Side-chain swaps in an antibody Fv directed at ribonuclease P protein component 1

The target was ribonuclease P protein component 1 from Acidiplasma: MINNDIYLQEFIGNYIEVISSSNNNNIGLHGYVVDETKNTLIIDHSGKQKVVPKAYSKFRIWISGNPYDLEGSLIIMKPEDRTKEKKKIFKKLRRND

The starting antibody Fv was: VH: QVQLQESGPGLVKPSETLSLTCTVSGGSMRGQYWSWIRQPPGKGLEWIGYIYHSGNAYYNPSLKSRVTISVDTAKNQFSLNLNSVTAADTAVYYCARLNVIINLWTGETDPNDVWGQGTPVTVSS VL: DIVMTQSPLSLPVTPGEPASMSCRSSQSLLDRFGDLNLDWYLQKPGQSPQLLIYLASNRASGVSDRFSGSGSGTNFTLKISRVEAEDVGVYYCMQSITYPYTFGPGTKVDIK

The two are predicted to dock like this:
Amino acid sequence: MINNDIYLQEFIGNYIEVISSSNNNNIGLHGYVVDETKNTLIIDHSGKQKVVPKAYSKFRIWISGNPYDLEGSLIIMKPEDRTKEKKKIFKKLRRND
Amino acid sequence: QVQLQESGPGLVKPSETLSLTCTVSGGSMRGQYWSWIRQPPGKGLEWIGYIYHSGNAYYNPSLKSRVTISVDTAKNQFSLNLNSVTAADTAVYYCARLNVIINLWTGETDPNDVWGQGTPVTVSS
Amino acid sequence: DIVMTQSPLSLPVTPGEPASMSCRSSQSLLDRFGDLNLDWYLQKPGQSPQLLIYLASNRASGVSDRFSGSGSGTNFTLKISRVEAEDVGVYYCMQSITYPYTFGPGTKVDIK
Repeated sequence: MINNDIYLQEFIGNYIEVISSSNNNNIGLHGYVVDETKNTLIIDHSGKQKVVPKAYSKFRIWISGNPYDLEGSLIIMKPEDRTKEKKKIFKKLRRND
Repeated sequence: QVQLQESGPGLVKPSETLSLTCTVSGGSMRGQYWSWIRQPPGKGLEWIGYIYHSGNAYYNPSLKSRVTISVDTAKNQFSLNLNSVTAADTAVYYCARLNVIINLWTGETDPNDVWGQGTPVTVSS
Repeated sequence: DIVMTQSPLSLPVTPGEPASMSCRSSQSLLDRFGDLNLDWYLQKPGQSPQLLIYLASNRASGVSDRFSGSGSGTNFTLKISRVEAEDVGVYYCMQSITYPYTFGPGTKVDIK
């Protein structure tokens, strides 16, 4: 059972890693989330702000020291809209399990 | 547009603590890494460390035992404390934002670099 | 720590002529994303450093197209196609691939 509450959290300020991507070069990118758009996360790695697509990507985010896995395809929405999209996110999670 | 300005005393006695503040204007500190750099007279540049707006910091190992960087987002400021100073710590001290934005989708890049004017600090009796 | 070296340390120039300087790093600055994490700064007399070139070859905003950067791995070059009097100052390379960030010793450019 995936912790569905993680999809409703604020990602900015949290440590994240790209653990799967359709572009293999993106795998292993890590750092702090410094911004989020509908389609992207902006991750700061050593003073380089990398704009990373959400699509076809899987992320690991650390909240209060605990890792959680995020499916990028489930968060293709503006960050302020994620709490409003709760049903859609959880419906897709059930289908993918 | 973002501007940085250093402030603090220009003269510090040996063995005391050097304290500097950088004031950020024209933008938010959120989501950014804020650095201190110093330059001794007639010499090159040394990166001291950074702080992220949430308070996480990294210090150059050469100074780690003596340096603290702090941030006050309510005042839009970050600060440098360097303990137990000697004449070797005489330098111009700069605050800076040292960022580059790299779009891994498009390949586009955008520098996000900004420096303060620098403030001279002399360590002398 | 990554050690940065520069040559020459002093570079007398004639206005209107080209100029070239180099920077070496003790480790590769090429990351897994294909970026070369080497930046060039100019510090004019009495001023703070200003960014000229980032990621080895990209000009910063407002920087003249007379400036160009190139390099690979551990070897980097900054070129000025036509030197102007305003180009006087010290040119620093800096690696940004890993903390602590480290600078080269600088190339001091003066008019002959």

The site lay mainly on target strands carrying Y32, V34, D35, D44 and K48 to P53, together with the S46–G47 loop and helical N25 and N26. Binder residues are labelled heavy or light, unlabelled residues belong to the target, and numbering is sequential along each chain rather than by antibody convention. All structures and effects on binding were computed, and are best read as plausible estimates rather than measurements. Each candidate was compared with its parent, the best design up to that point.

(1) Heavy Q to K at position 32, heavy Y to N at position 58 and light Y to H at position 101, set against the parent, gave weaker predicted binding. Neither design could be placed reliably on the target, so contacts offered no explanation.

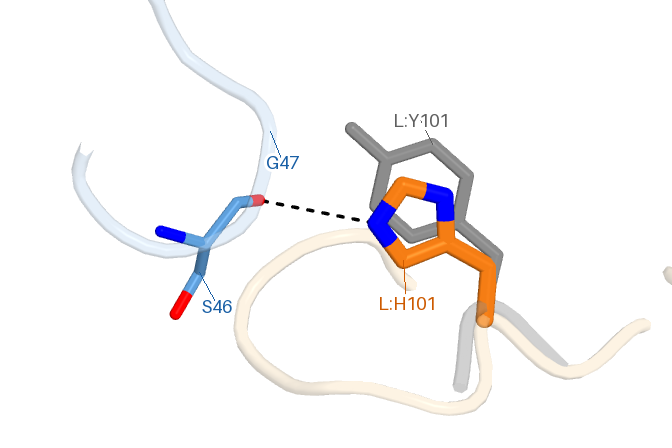
Light Y to H at position 101 near target S46 and G47, with the parent overlaid on the candidate's pose (old side chain gray, new orange, target blue). Only one of the repeated predictions is pictured each time, with dashes for its possible hydrogen bonds; only those that persist from model to model count as bonds in the text.

(2) With heavy G to E at position 31, heavy I to K at position 101 and light F to I at position 33, the target was expected to find the binder a looser partner. The swaps added two charges and removed an aromatic ring, but the binding geometry remained uncertain.

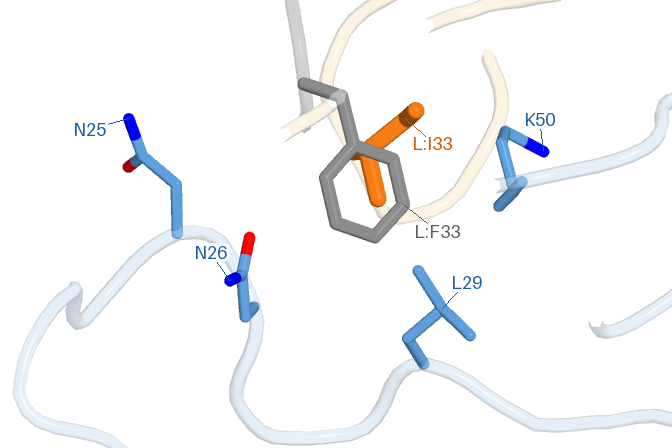
Light F to I at position 33, with target N25, N26, L29 and K50.

(3) Against the parent, the candidate with heavy I to L at position 101, heavy N to L at position 103 and light Y to H at position 99 lost on predicted affinity. These changes to both CDR3 loops yielded no dependable complex to interpret.

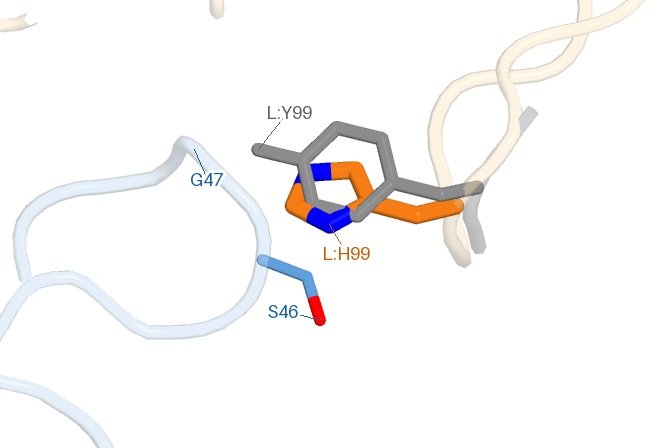
Light Y to H at position 99, with target S46 and G47.

(4) Light Y to R at position 99 with light Y to H at position 101 was judged a loser for modelled binding. The docking was again unresolved, and the starting design remained the parent.

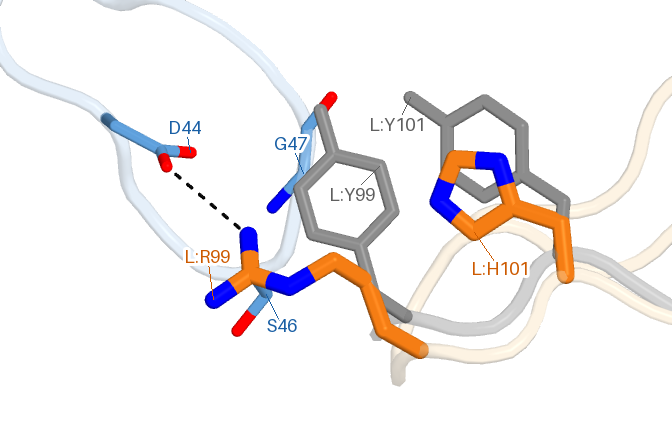
Light Y to R at position 99 and Y to H at position 101, overlaid near target D44, S46 and G47.

(5) Heavy Y to L at position 33 with light Y to H at position 101 was computed against the parent, and the outcome was strongly positive for binding. A defined complex emerged, in which heavy L33 rested against G47 and light H101 hydrogen-bonded to the S46 backbone. A smaller side chain may have let CDR-H1 approach this loop, although the candidate isolated neither swap. Both were carried forward.

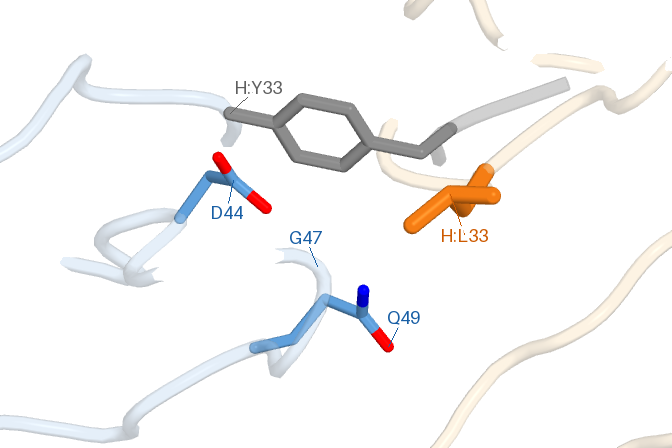
Heavy Y to L at position 33, overlaid near target D44, G47 and Q49.

(6) Heavy L to Y at position 33, heavy Y to F at position 52 and light Y to S at position 99, versus the parent, gave far weaker predicted binding. In the parent, heavy L33 had met G47, heavy Y52 had hydrogen-bonded to D44 and Q49, and light Y99 had engaged S46 and the G47 backbone. The candidate had no reliable placement, and no single swap could be blamed.

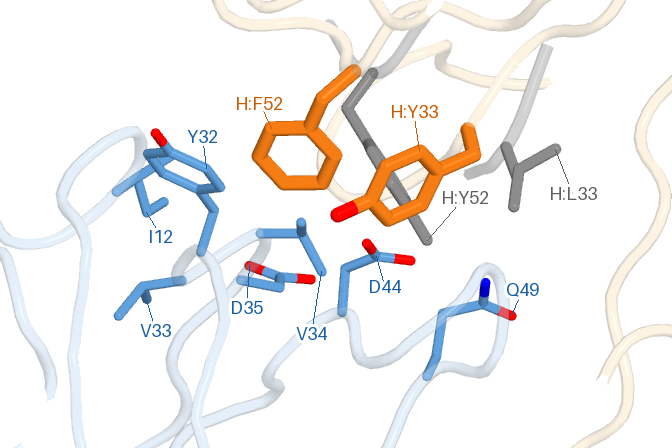
Heavy Y to F at position 52 and L to Y at position 33, overlaid near target Y32, V34, D44 and Q49.

(7) With light L to Q at position 55, the binder was predicted to be a much looser partner. This CDR-L2 leucine had only grazed K48, and glutamine made no lasting target contact. So small a change in contacts did not explain so large a loss.

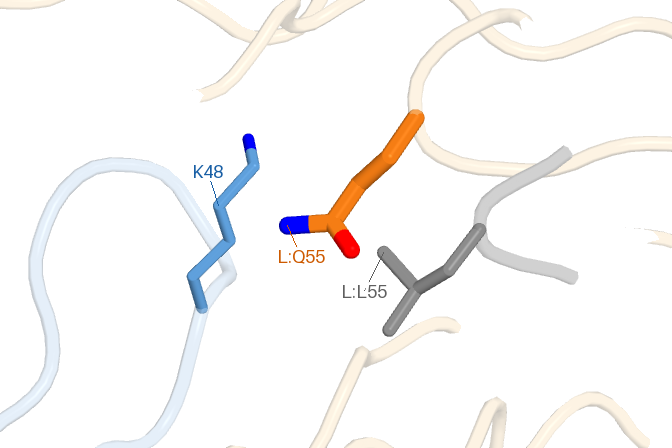
Light L to Q at position 55, with target K48.

(8) Against the parent, heavy Q to K at position 32 won on predicted affinity and was kept. Glutamine had made no steady contact and lysine merely brushed Q49, suggesting an indirect effect. Heavy N99 gained a hydrogen bond to the G47 backbone, heavy I101 met Q49 and light F33 met N25. In exchange, Q49 lost its hydrogen bonds with heavy Y52 and heavy V100 and its packing with heavy N99.

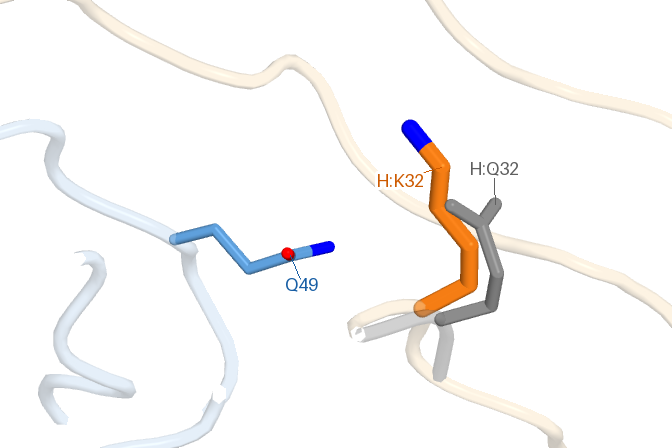
Heavy Q to K at position 32, with target Q49.

(9) Heavy Y to A at position 52, light I to L at position 97 and light Y to R at position 99 together counted as a winner for modelled binding. Heavy A52 gave up the tyrosine's contacts with V34, D44 and Q49, and heavy L33 took over packing against them. Light R99 formed a salt bridge with D44 and lay against S46, which its predecessor had only skimmed, while light position 97 stayed peripheral. A charged partner for D44 plausibly offset the lost tyrosine hydrogen bond, but the credit belonged to the set. All three were retained.

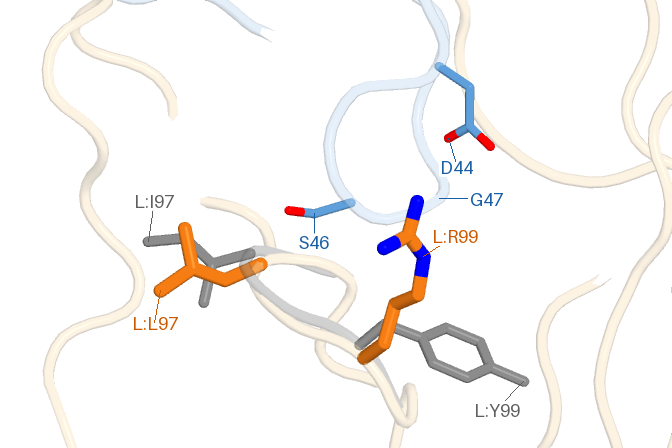
Light Y to R at position 99 and I to L at position 97, with target D44, S46 and G47.

(10) For heavy G to F at position 31 with light R to Y at position 32, the computed outcome was strongly negative for binding. The backbone hydrogen bond of heavy position 31 moved from Q49 to D35, and the new ring covered D35, T37 and I42. Light Y32 bonded to the L29 backbone, whereas arginine had reached the backbones of N25 and G28. Heavy N56 and heavy Y58 also lost their packing against target Y32.

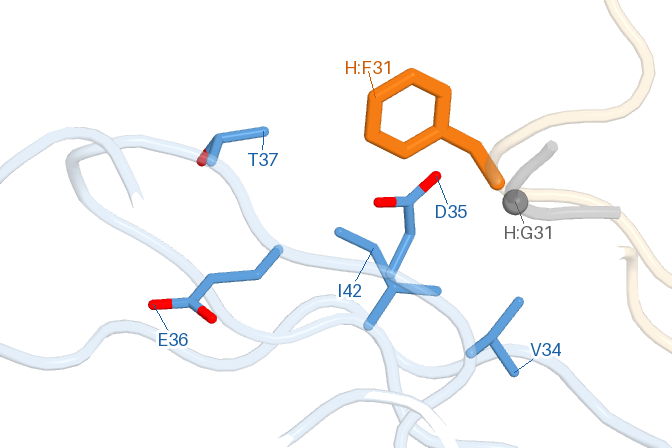
Heavy G to F at position 31, with target V34, D35, T37 and I42.

(11) Heavy G to W at position 31, versus the parent, was about equivalent in predicted binding and was not kept. Tryptophan made the same contacts as phenylalanine had, perhaps offset by losses elsewhere, including heavy L33 with V34 and heavy Y50 with the G47 backbone. Tolerance of this large ring suggested, without proving, that removing light R32 had been the costlier swap in candidate 10.

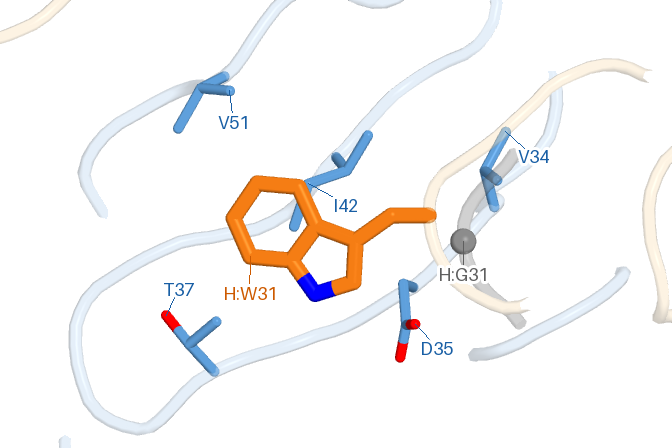
Heavy G to W at position 31, with target V34, D35, T37, I42 and V51.

(12) With heavy L to M at position 33 and light N to D at position 37, the target was expected to find a looser partner. Methionine kept leucine's contacts with D44 and Q49 but lost V34 and G47. Light D37 replaced a hydrogen bond to K48 with a salt bridge, which did not rescue the pair. Branched leucine may have fitted the surface better than flexible methionine.

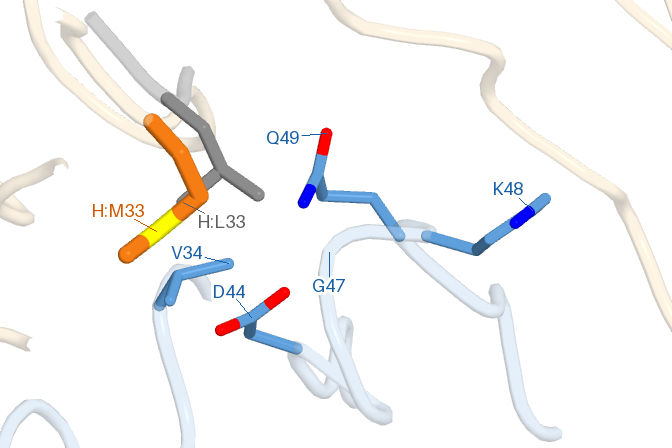
Heavy L to M at position 33, with target V34, D44, G47 and Q49.

(13) Against the parent, heavy L to Q at position 33 with light S to R at position 96 lost heavily on predicted affinity. Glutamine hydrogen-bonded to D44 and still met G47, but relinquished V34 and Q49. Light R96 stayed against K48, now bonding through its backbone. Reduced nonpolar packing and a positive charge beside that lysine were both plausible causes.

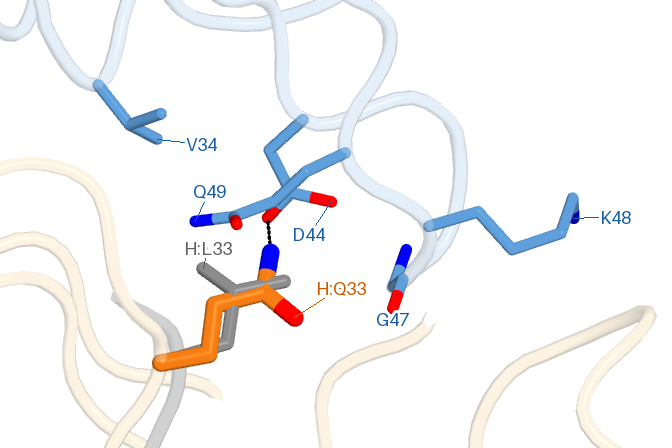
Heavy L to Q at position 33, with target V34, D44, G47, K48 and Q49.

(14) Heavy S to Y at position 54 was judged roughly neutral for modelled binding and was not adopted. Serine had scarcely reached I12 and G13, whereas tyrosine lay against both and against target Y32. Heavy N56 lost its own contact with that ring, so the swap may largely have redistributed packing within CDR-H2.

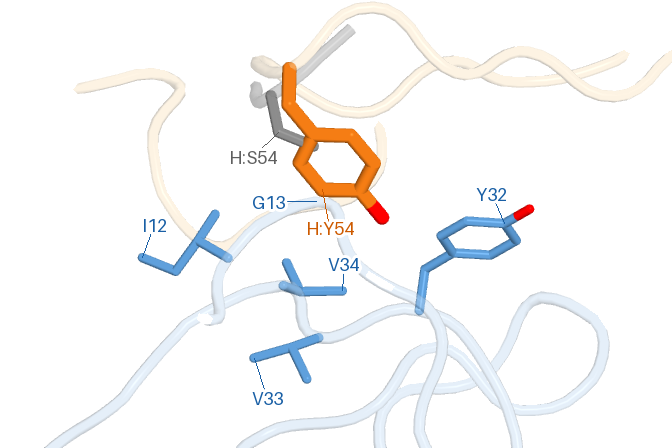
Heavy S to Y at position 54, with target I12, G13 and Y32.

(15) Heavy N to D at position 112, light R to M at position 32 and light R to G at position 99 were computed together, with a negative outcome for binding. Heavy position 112 remained at the margin of Q49. Light M32 touched G28 but lacked arginine's hydrogen bonds to the target backbone, and light G99 lost both the D44 salt bridge and the S46 contact. The loss of either arginine could have been responsible.

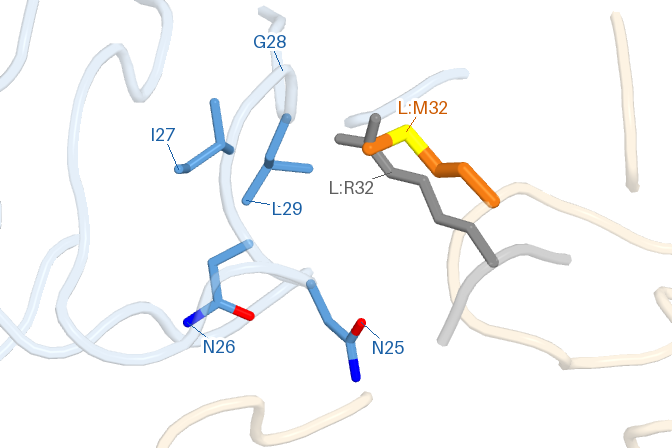
Light R to M at position 32, with target N25 through L29.

(16) Heavy I to L at position 102, light D to N at position 31 and light L to F at position 97, versus the parent, gave far weaker predicted binding. Heavy L102 preserved the backbone pairing with Q49 and V51, and light F97 remained marginal at S46. Neutral light N31 lost the salt bridge to K50, and light R32 lost its bond to N25. Disturbance of CDR-L1 was therefore a reasonable suspect, even though light D35 formed a new bridge to K50.

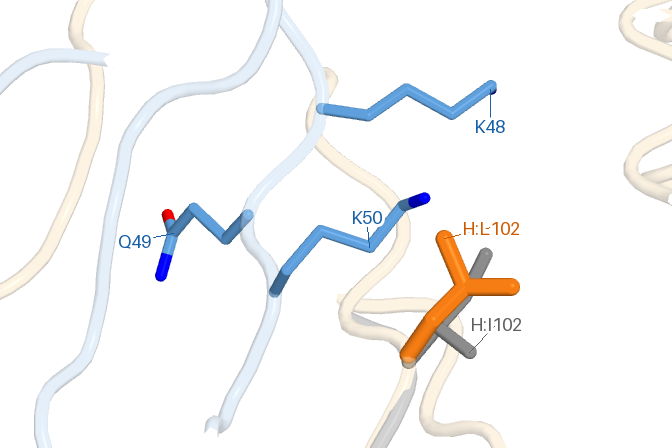
Heavy I to L at position 102, with target K48, Q49 and K50.

(17) With heavy L to Y at position 33 alone, the binder was predicted to be a much looser partner. Tyrosine touched V34, D44, G47 and Q49 as leucine had, and added a hydrogen bond to D44, so the contacts did not explain the loss. Its rigid bulk may have fitted poorly. This reversal isolated the value of leucine, consistent with candidates 5, 6, 12 and 13.

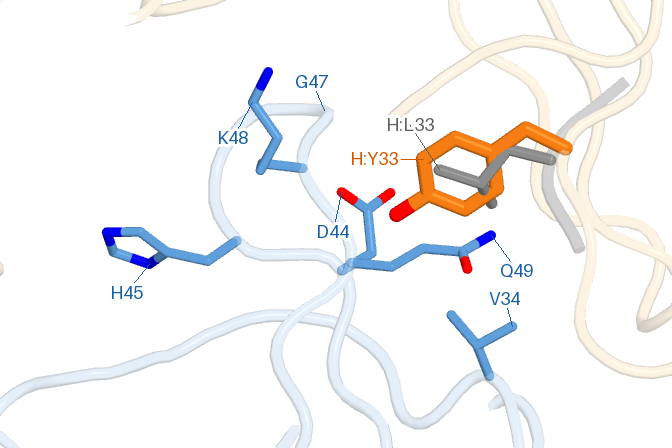
Heavy L to Y at position 33, with target V34, D44, G47 and Q49.

The best design overall was candidate 9: VH: QVQLQESGPGLVKPSETLSLTCTVSGGSMRGKLWSWIRQPPGKGLEWIGYIAHSGNAYYNPSLKSRVTISVDTAKNQFSLNLNSVTAADTAVYYCARLNVIINLWTGETDPNDVWGQGTPVTVSS VL: DIVMTQSPLSLPVTPGEPASMSCRSSQSLLDRFGDLNLDWYLQKPGQSPQLLIYLASNRASGVSDRFSGSGSGTNFTLKISRVEAEDVGVYYCMQSLTRPHTFGPGTKVDIK

It carried heavy K32, L33 and A52 and light L97, R99 and H101. Its interface was modelled with confidence, and its predicted binding was far better than that of the starting design.

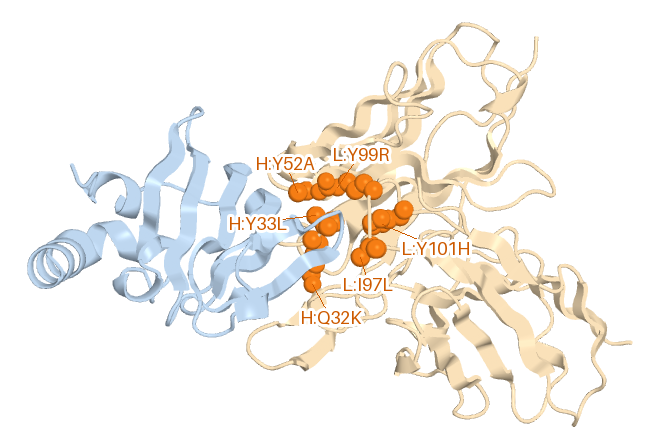
The final complex, with the target pale blue, the binder pale orange and side chains that differ from the start as orange spheres.

Taken together, the predictions favored a compact, branched hydrophobic residue at heavy position 33, where leucine covered V34, D44, G47 and Q49. Lysine at heavy position 32 and leucine at light position 55 were also preferred in single swaps, despite little direct contact. Combined swaps gave less certain support for complementary charges, light R99 at D44 and light D31 at K50, and for hydrogen bonds to the target backbone from light R32 and light H101.

The rest of the modelled interface relied on main-chain pairing of heavy I102 and heavy L104 with the Q49–V51 strand, and on aromatic packing by heavy W105 against N39, T40 and P53 and by heavy Y58 against target Y32. Heavy R30 paired with D35, heavy Y50 bonded to D44 and G47, and neutral, polar light N37 and light S96 held K48. The predictions argued against tyrosine at heavy position 33 and, more tentatively, against methionine or glutamine there, new charges beside K48, and removal of the charges at light positions 31, 32 and 99. Larger aromatic residues at heavy positions 31 and 54 made new contacts but brought no predicted gain.